Fitting a nanobody to a bacterial HPr domain

This site on a bacterial HPr domain-containing protein poses a mixed chemical problem. Exposed leucines and isoleucines lie among arginines, aspartates and accessible backbone, so a binder has to cover greasy surface while giving partners to the polar groups it buries.

The target sequence is: MKPLEKELTVNNPNGVHGRVASHLARIAGTYDATVHIVYEKTAIDCTAILDVLSMGLVYGTRLKIRIGGRERKKAMAEVEKLFFRRDDP

The starting nanobody is: QVQLVESGGGLVQAGGSLRLSCAASGRTFSLNEMGWFRQAPGKEREFVAAINLSRGRTYYADSVKGRFTISRDNAKNTVYLQMNSLKPEDTAVYYCAAIDLDTDFDGGDVWAYWGQGTQVTVSS

The two are predicted to dock like this:
Amino acid sequence: MKPLEKELTVNNPNGVHGRVASHLARIAGTYDATVHIVYEKTAIDCTAILDVLSMGLVYGTRLKIRIGGRERKKAMAEVEKLFFRRDDP
Amino acid sequence: QVQLVESGGGLVQAGGSLRLSCAASGRTFSLNEMGWFRQAPGKEREFVAAINLSRGRTYYADSVKGRFTISRDNAKNTVYLQMNSLKPEDTAVYYCAAIDLDTDFDGGDVWAYWGQGTQVTVSS
Repeated sequence: MKPLEKELTVNNPNGVHGRVASHLARIAGTYDATVHIVYEKTAIDCTAILDVLSMGLVYGTRLKIRIGGRERKKAMAEVEKLFFRRDDP
Repeated sequence: QVQLVESGGGLVQAGGSLRLSCAASGRTFSLNEMGWFRQAPGKEREFVAAINLSRGRTYYADSVKGRFTISRDNAKNTVYLQMNSLKPEDTAVYYCAAIDLDTDFDGGDVWAYWGQGTQVTVSS
């Protein structure tokens, strides 16, 4: 099956910091899905909190979310909700 | 809620090897990464290595790449640090640490749990 891809923007004024990264890792681990952030030609697995934090994704950053697997639609909906937030989850 | 217990430290001659173990107990199923830090006398604590528990992605400080290998045994909730080609500069207290998905981060350190440390001494 082809993965879903969406362009999302980091809406949290503090960027993708520890709390956001941990919630993203939880989404990535909850569903039968493989969740990647694609940014500046780099794709990282969102289960890896250390990789997510190292990307330095600040407020206003545009990035792609790529999700494959059986439950890719459910995972994408949760990721969209997370990135839509302007406050910490 | 999570305890980390290191073992395997000791005295070894330069060029030798040691294997450190860190056993996690308690509410361990939400642990996301485990890793090793070290602190030498008079120096700040520094990162050594880490491993992602679900997918096995590994991380190493430049100073240990090619000499140290981190690995895991998820059935025992244990990570290992195989330290080869040891140098006097590797002398330090080695600490196990863990990142937990359930910790309520408030802009602080993502490493929520720490062990007591184990001394590694490399003689010349």

Numbering is sequential along each chain, without an antibody scheme. All structures and outcomes here are computed predictions, with nothing measured. Each trial edits the running best, initially the starting design, and is compared with it.

What does N to I at position 52, in CDR2, do? It is expected to reduce affinity greatly. The asparagine hydrogen-bonds to the backbone of target T47, whereas isoleucine only rests against T47 and A48. Binder E33 also loses its hold on target I49 and L50, suggesting a disturbance that spreads.

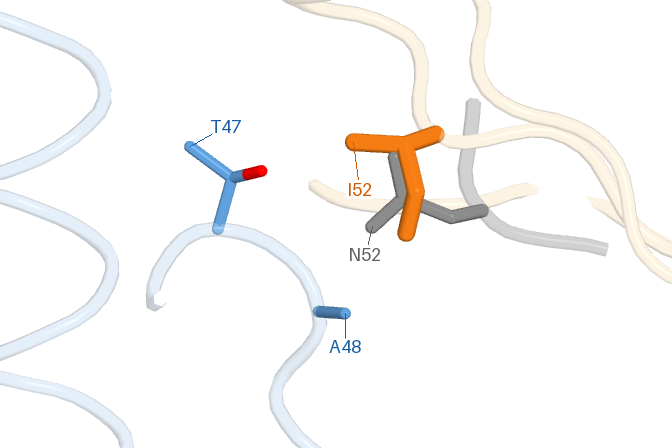
N to I at position 52 beside target T47 and A48, with the old side chain gray, the new one orange and the target's residues blue. Dashes in these pictures mark polar contacts in a single prediction; only those that persist from model to model count as bonds in the text.

How about Y to F at position 59, also in CDR2? The design ranks lower. Phenylalanine still lies against target L50 and D51, but lacks the hydroxyl that hydrogen-bonds to D51. That bond probably contributes something the ring alone cannot.

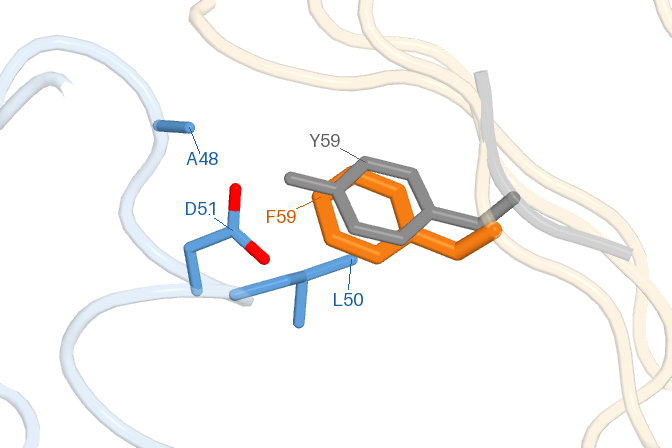
Y to F at position 59, with target A48, L50 and D51.

What follows from D to L at position 104, in CDR3? This replacement is expected to enhance affinity and joins the running best. A salt bridge with target R19 gives way to contact with G18, S22 and I49, while binder D106 picks up a backbone hydrogen bond to R19. Exposed salt bridges compete with water, which may make this one inexpensive to lose.

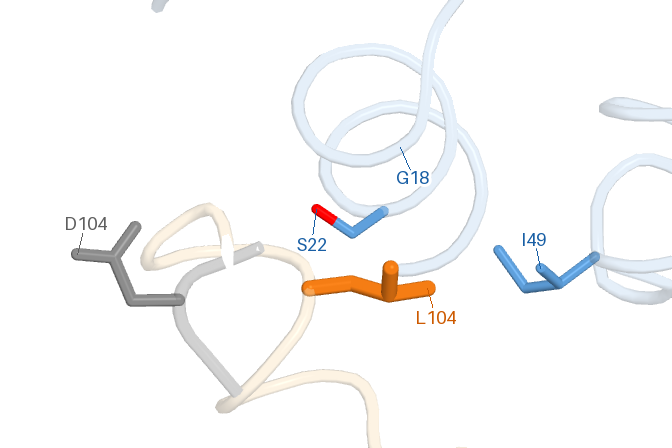
D to L at position 104, with target G18, S22 and I49 and the old binder laid onto the new pose.

What happens with Y to R at position 59? The design ranks far lower. Arginine keeps contact with target L50 and forms a salt bridge with D51. However, binder R57 already pairs with that aspartate, so another positive charge may be poor compensation for the lost ring.

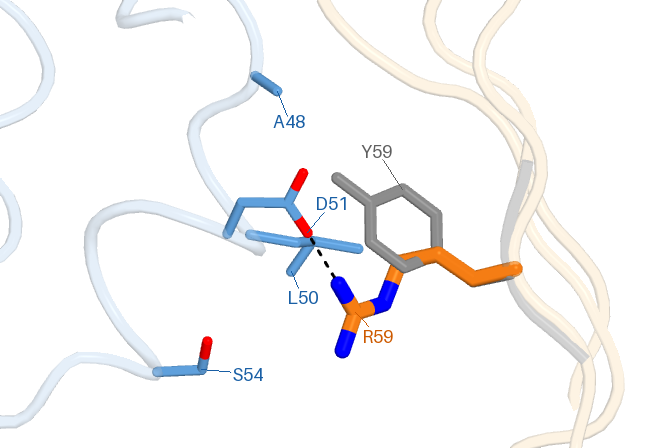
Y to R at position 59, with target A48, L50, D51 and S54.

And E to I at position 33, in CDR1, together with Y to I at position 59? The pair is expected to hurt badly. The old side chains hydrogen-bond to the target's I49 backbone and to D51, respectively, which isoleucine side chains cannot do. No reliable binding arrangement emerges, so the new contacts are unknown and the blame cannot be divided.

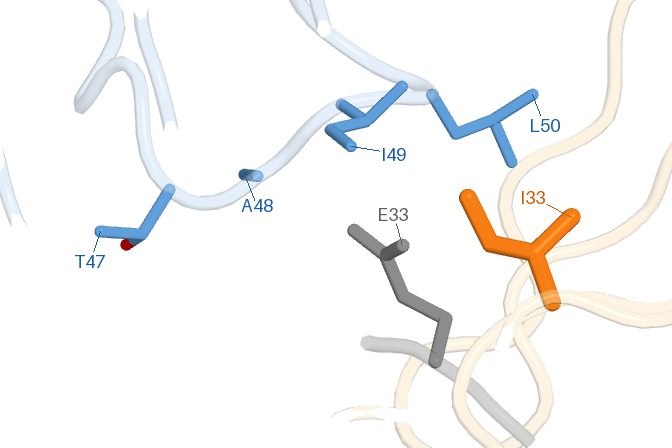
E to I at position 33, with target T47, A48, I49 and L50.

What about I to M at position 99, in CDR3? It ranks lower. Methionine keeps isoleucine's contact with target L50 and reaches I49 too, but binder E33, L101 and V110 lose contact with I49, A25 and L53, respectively. The longer chain may unsettle its neighbours.

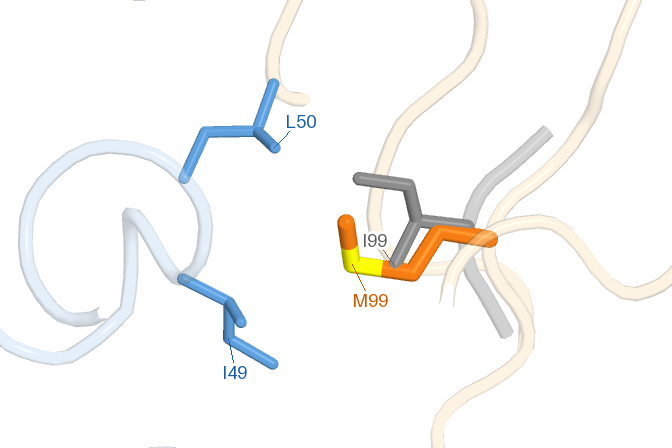
I to M at position 99, with target I49 and L50.

Does F to I at position 105, in CDR3, matter? The ranking is about the same, and phenylalanine stays. It meets target H23 and makes backbone hydrogen bonds to R19 and S22, while isoleucine merely grazes R19. The contacts do not explain why so little changes.

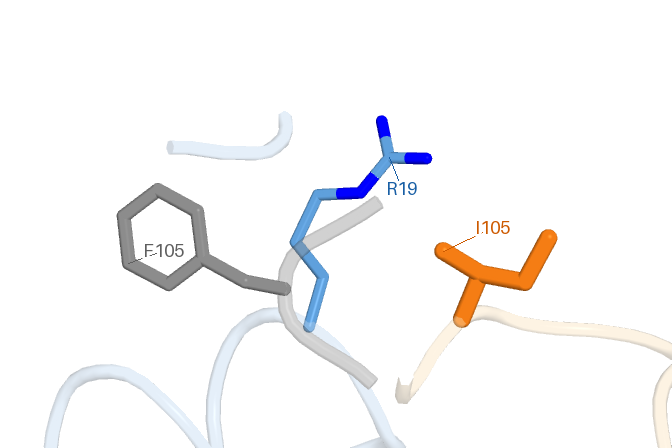
F to I at position 105, with target R19 and the old binder laid onto the new pose.

How does Y to E at position 59 fare? It is expected to reduce affinity sharply, and the complex cannot be modelled with confidence. Glutamate removes the ring from target L50 and would put a negative charge near D51, a plausible source of repulsion.

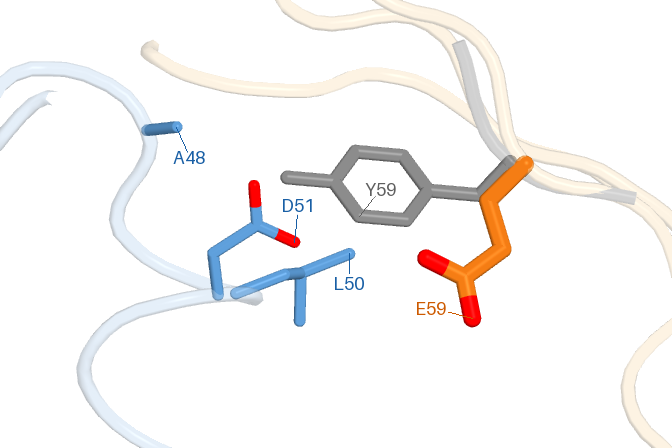
Y to E at position 59, with target A48, L50 and D51.

What comes of L to V at position 104? Predicted affinity is essentially unchanged, so leucine remains. The shorter valine gives up target G18, S22 and I49 and only brushes R19. Leucine's earlier gain may therefore owe more to removing the aspartate than to those particular contacts.

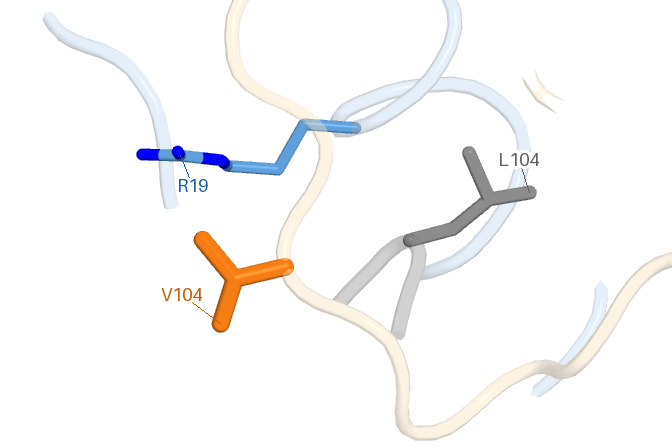
L to V at position 104, with target R19 and the old binder laid onto the new pose.

What if E to Q at position 33 comes with R to S at position 55, in CDR2? The design ranks much lower. Glutamine still touches target L50 but loses the hydrogen bond to the I49 backbone. Serine gives up arginine's salt bridge with target D45 and its contact with T47, finding no lasting partner. Either loss could contribute.

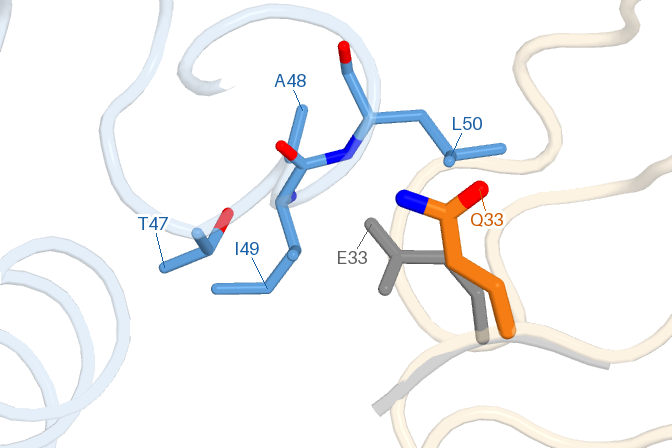
E to Q at position 33, with target T47, A48, I49 and L50.

What is the effect of N to Y at position 32, in CDR1? It is expected to hurt considerably. Tyrosine preserves the hydrogen bond to the target's T47 backbone and the I49 contact, and adds contact with A25 and T47. Yet binder L101 loses A25 and I49, and D106 loses its bond to R19, so the ring may be crowding CDR3.

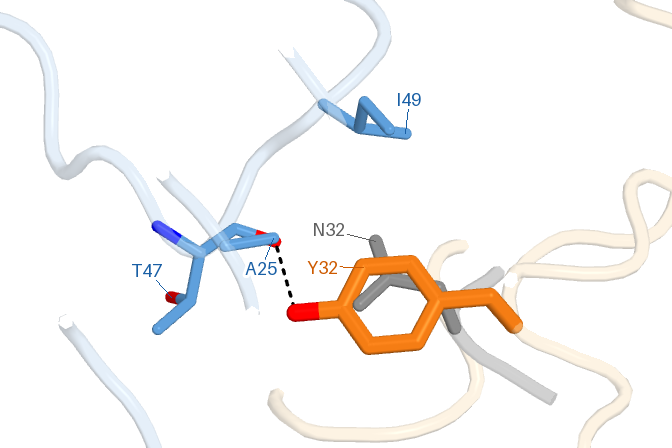
N to Y at position 32, with target A25, T47 and I49.

Where does D to T at position 102, in CDR3, lead? The design ranks lower. Aspartate forms a salt bridge with target R26, which the neutral threonine scarcely reaches. With no new contact to offset it, losing this charge pair is the likely cause.

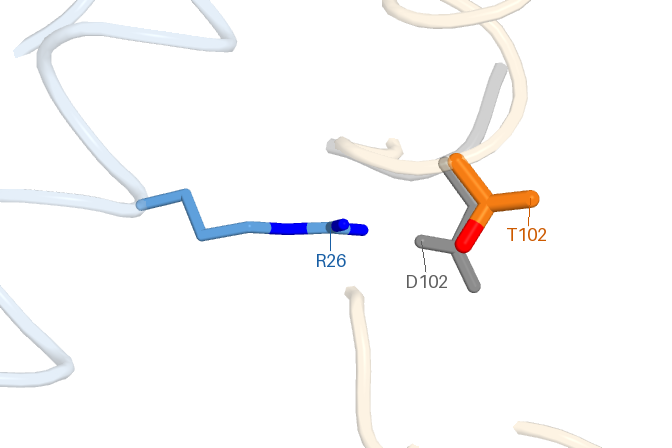
D to T at position 102, with target R26.

How do R to I at position 55 and F to Y at position 105 fare together? They are expected to enhance affinity, and both enter the running best. Isoleucine leans on target D45 where arginine formed a salt bridge. Tyrosine keeps the H23 contact and backbone bond to S22, loses the backbone bond to R19, and settles against S22 and R26. Neither replacement can be credited alone.

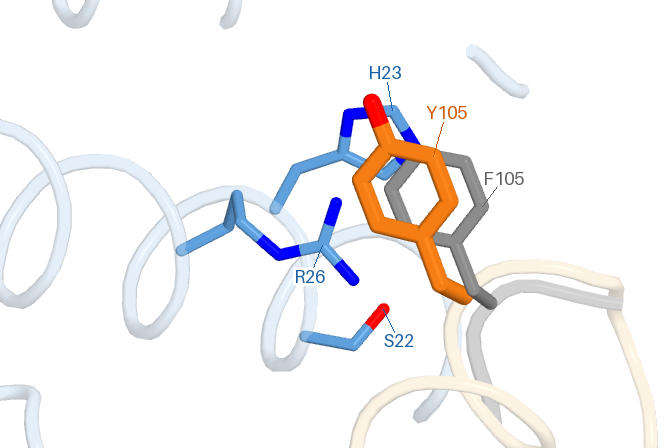
F to Y at position 105, with target S22, H23 and R26.

What does Y to N at position 105 bring? It is expected to reduce affinity. The small, polar asparagine leaves target S22, H23 and R26 and just skims G18 and R19. Binder D106 loses its bond to R19 and approaches the like-charged target D88, so a shifted loop may be part of the cost.

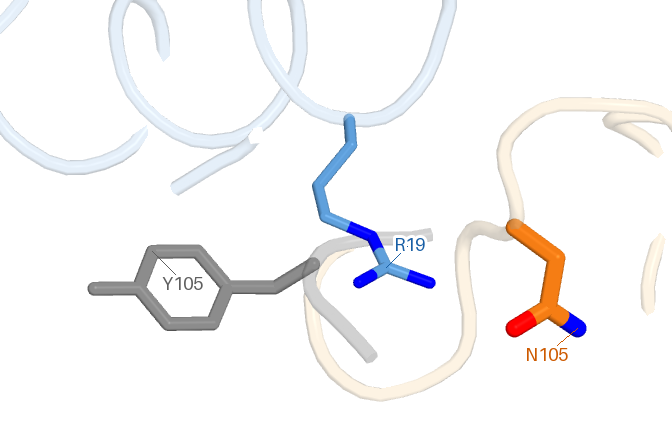
Y to N at position 105, with target R19 and the old binder laid onto the new pose.

What about S to G at position 54, in CDR2? The design ranks about level, and serine is kept. Neither residue has a persistent contact with the target, consistent with a position that contributes little.

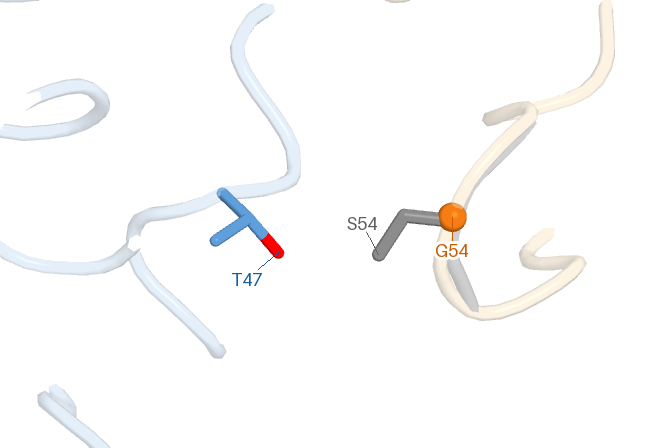
S to G at position 54, with target T47.

How does Y to M at position 105 turn out? It is expected to help and is carried forward. Methionine keeps tyrosine's contacts with target S22, H23 and R26, including the backbone bond to S22, and restores the backbone bond to R19. A flexible, nonpolar chain may cover this helix while letting the binder's backbone sit more comfortably.

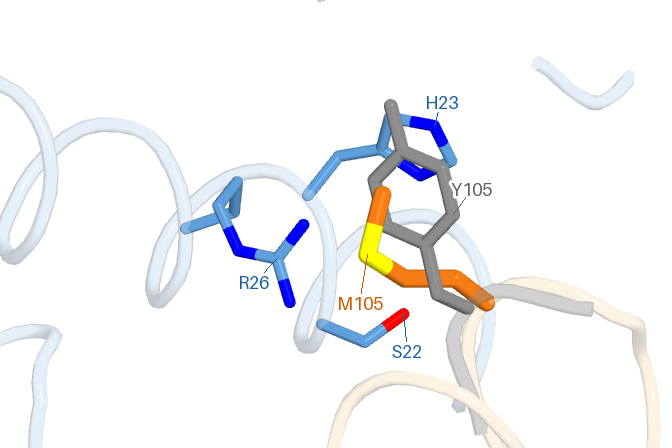
Y to M at position 105, with target S22, H23 and R26.

What results from E to W at position 33? The design ranks far lower. Tryptophan lies against target A48 and L50 but forfeits the hydrogen bond to the I49 backbone. Glutamine lost that bond too, which suggests that glutamate's carboxylate is hard to replace here.

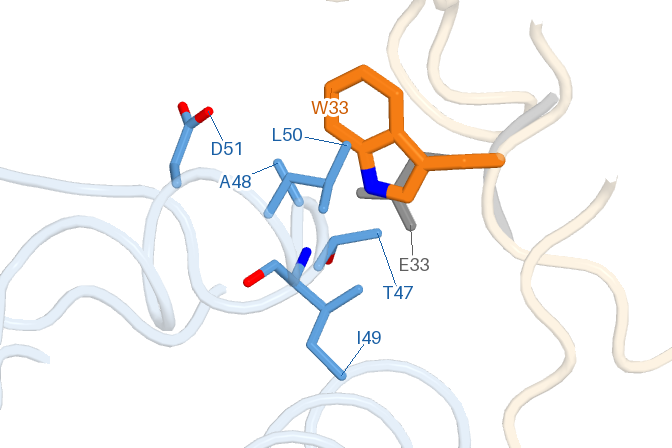
E to W at position 33, with target T47, A48, I49, L50 and D51.

And N to R at position 52? A large drop in affinity is expected. Arginine retains the hydrogen bond to the target's T47 backbone and adds contact with T47 and A48, while binder Y59 loses its bond to the D51 backbone. These contacts hardly explain so large a drop, though with the isoleucine result they hint that the spot needs both compactness and polarity.

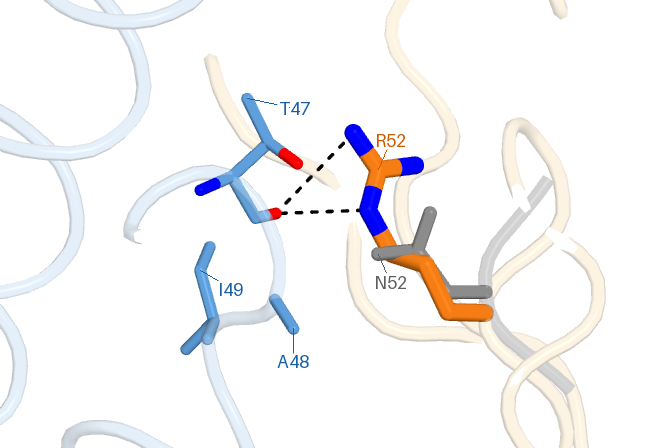
N to R at position 52, with target T47, A48 and I49.

The overall best design carries R to I at position 55, D to L at position 104 and F to M at position 105. It ranks far higher than the start, and its interface is predicted with confidence.

Its sequence is: QVQLVESGGGLVQAGGSLRLSCAASGRTFSLNEMGWFRQAPGKEREFVAAINLSIGRTYYADSVKGRFTISRDNAKNTVYLQMNSLKPEDTAVYYCAAIDLDTLMDGGDVWAYWGQGTQVTVSS

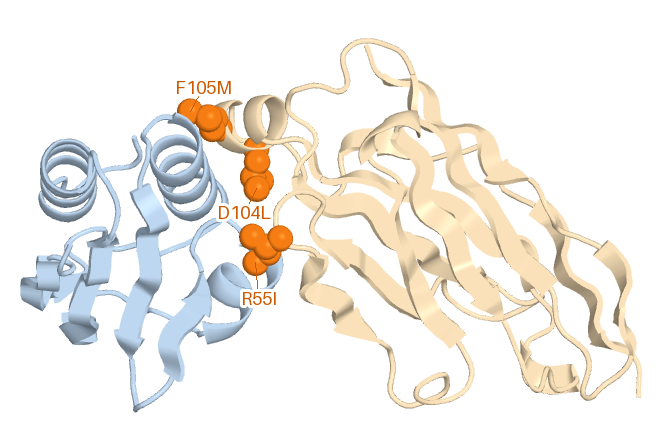
The whole final complex, with the target pale blue, the binder pale orange and side chains that differ from the start as orange spheres.

So what does this target want? The predictions favor small, precisely placed polar groups along its T47 to I49 backbone, supplied by binder N32, E33 and N52. Binder Y59 suits target L50 and D51 by offering both a ring and a hydroxyl, with R57 pairing with D51 alongside it. Binder I99, V110 and W111 provide nonpolar cover for target L50 and L53.

Against the target helix spanning G18 to R26, the predictions favor an acid at binder position 102, leucine or valine at 104 and methionine at 105, with L101 lying alongside. The starting salt bridges from positions 55 and 104 appear dispensable. They disfavor bulky replacements at 32, 33 and 52, a charge at 59, methionine at 99 and asparagine at 105. Added contact is a poor guide when it comes at the expense of an existing hydrogen bond or a neighbour's fit.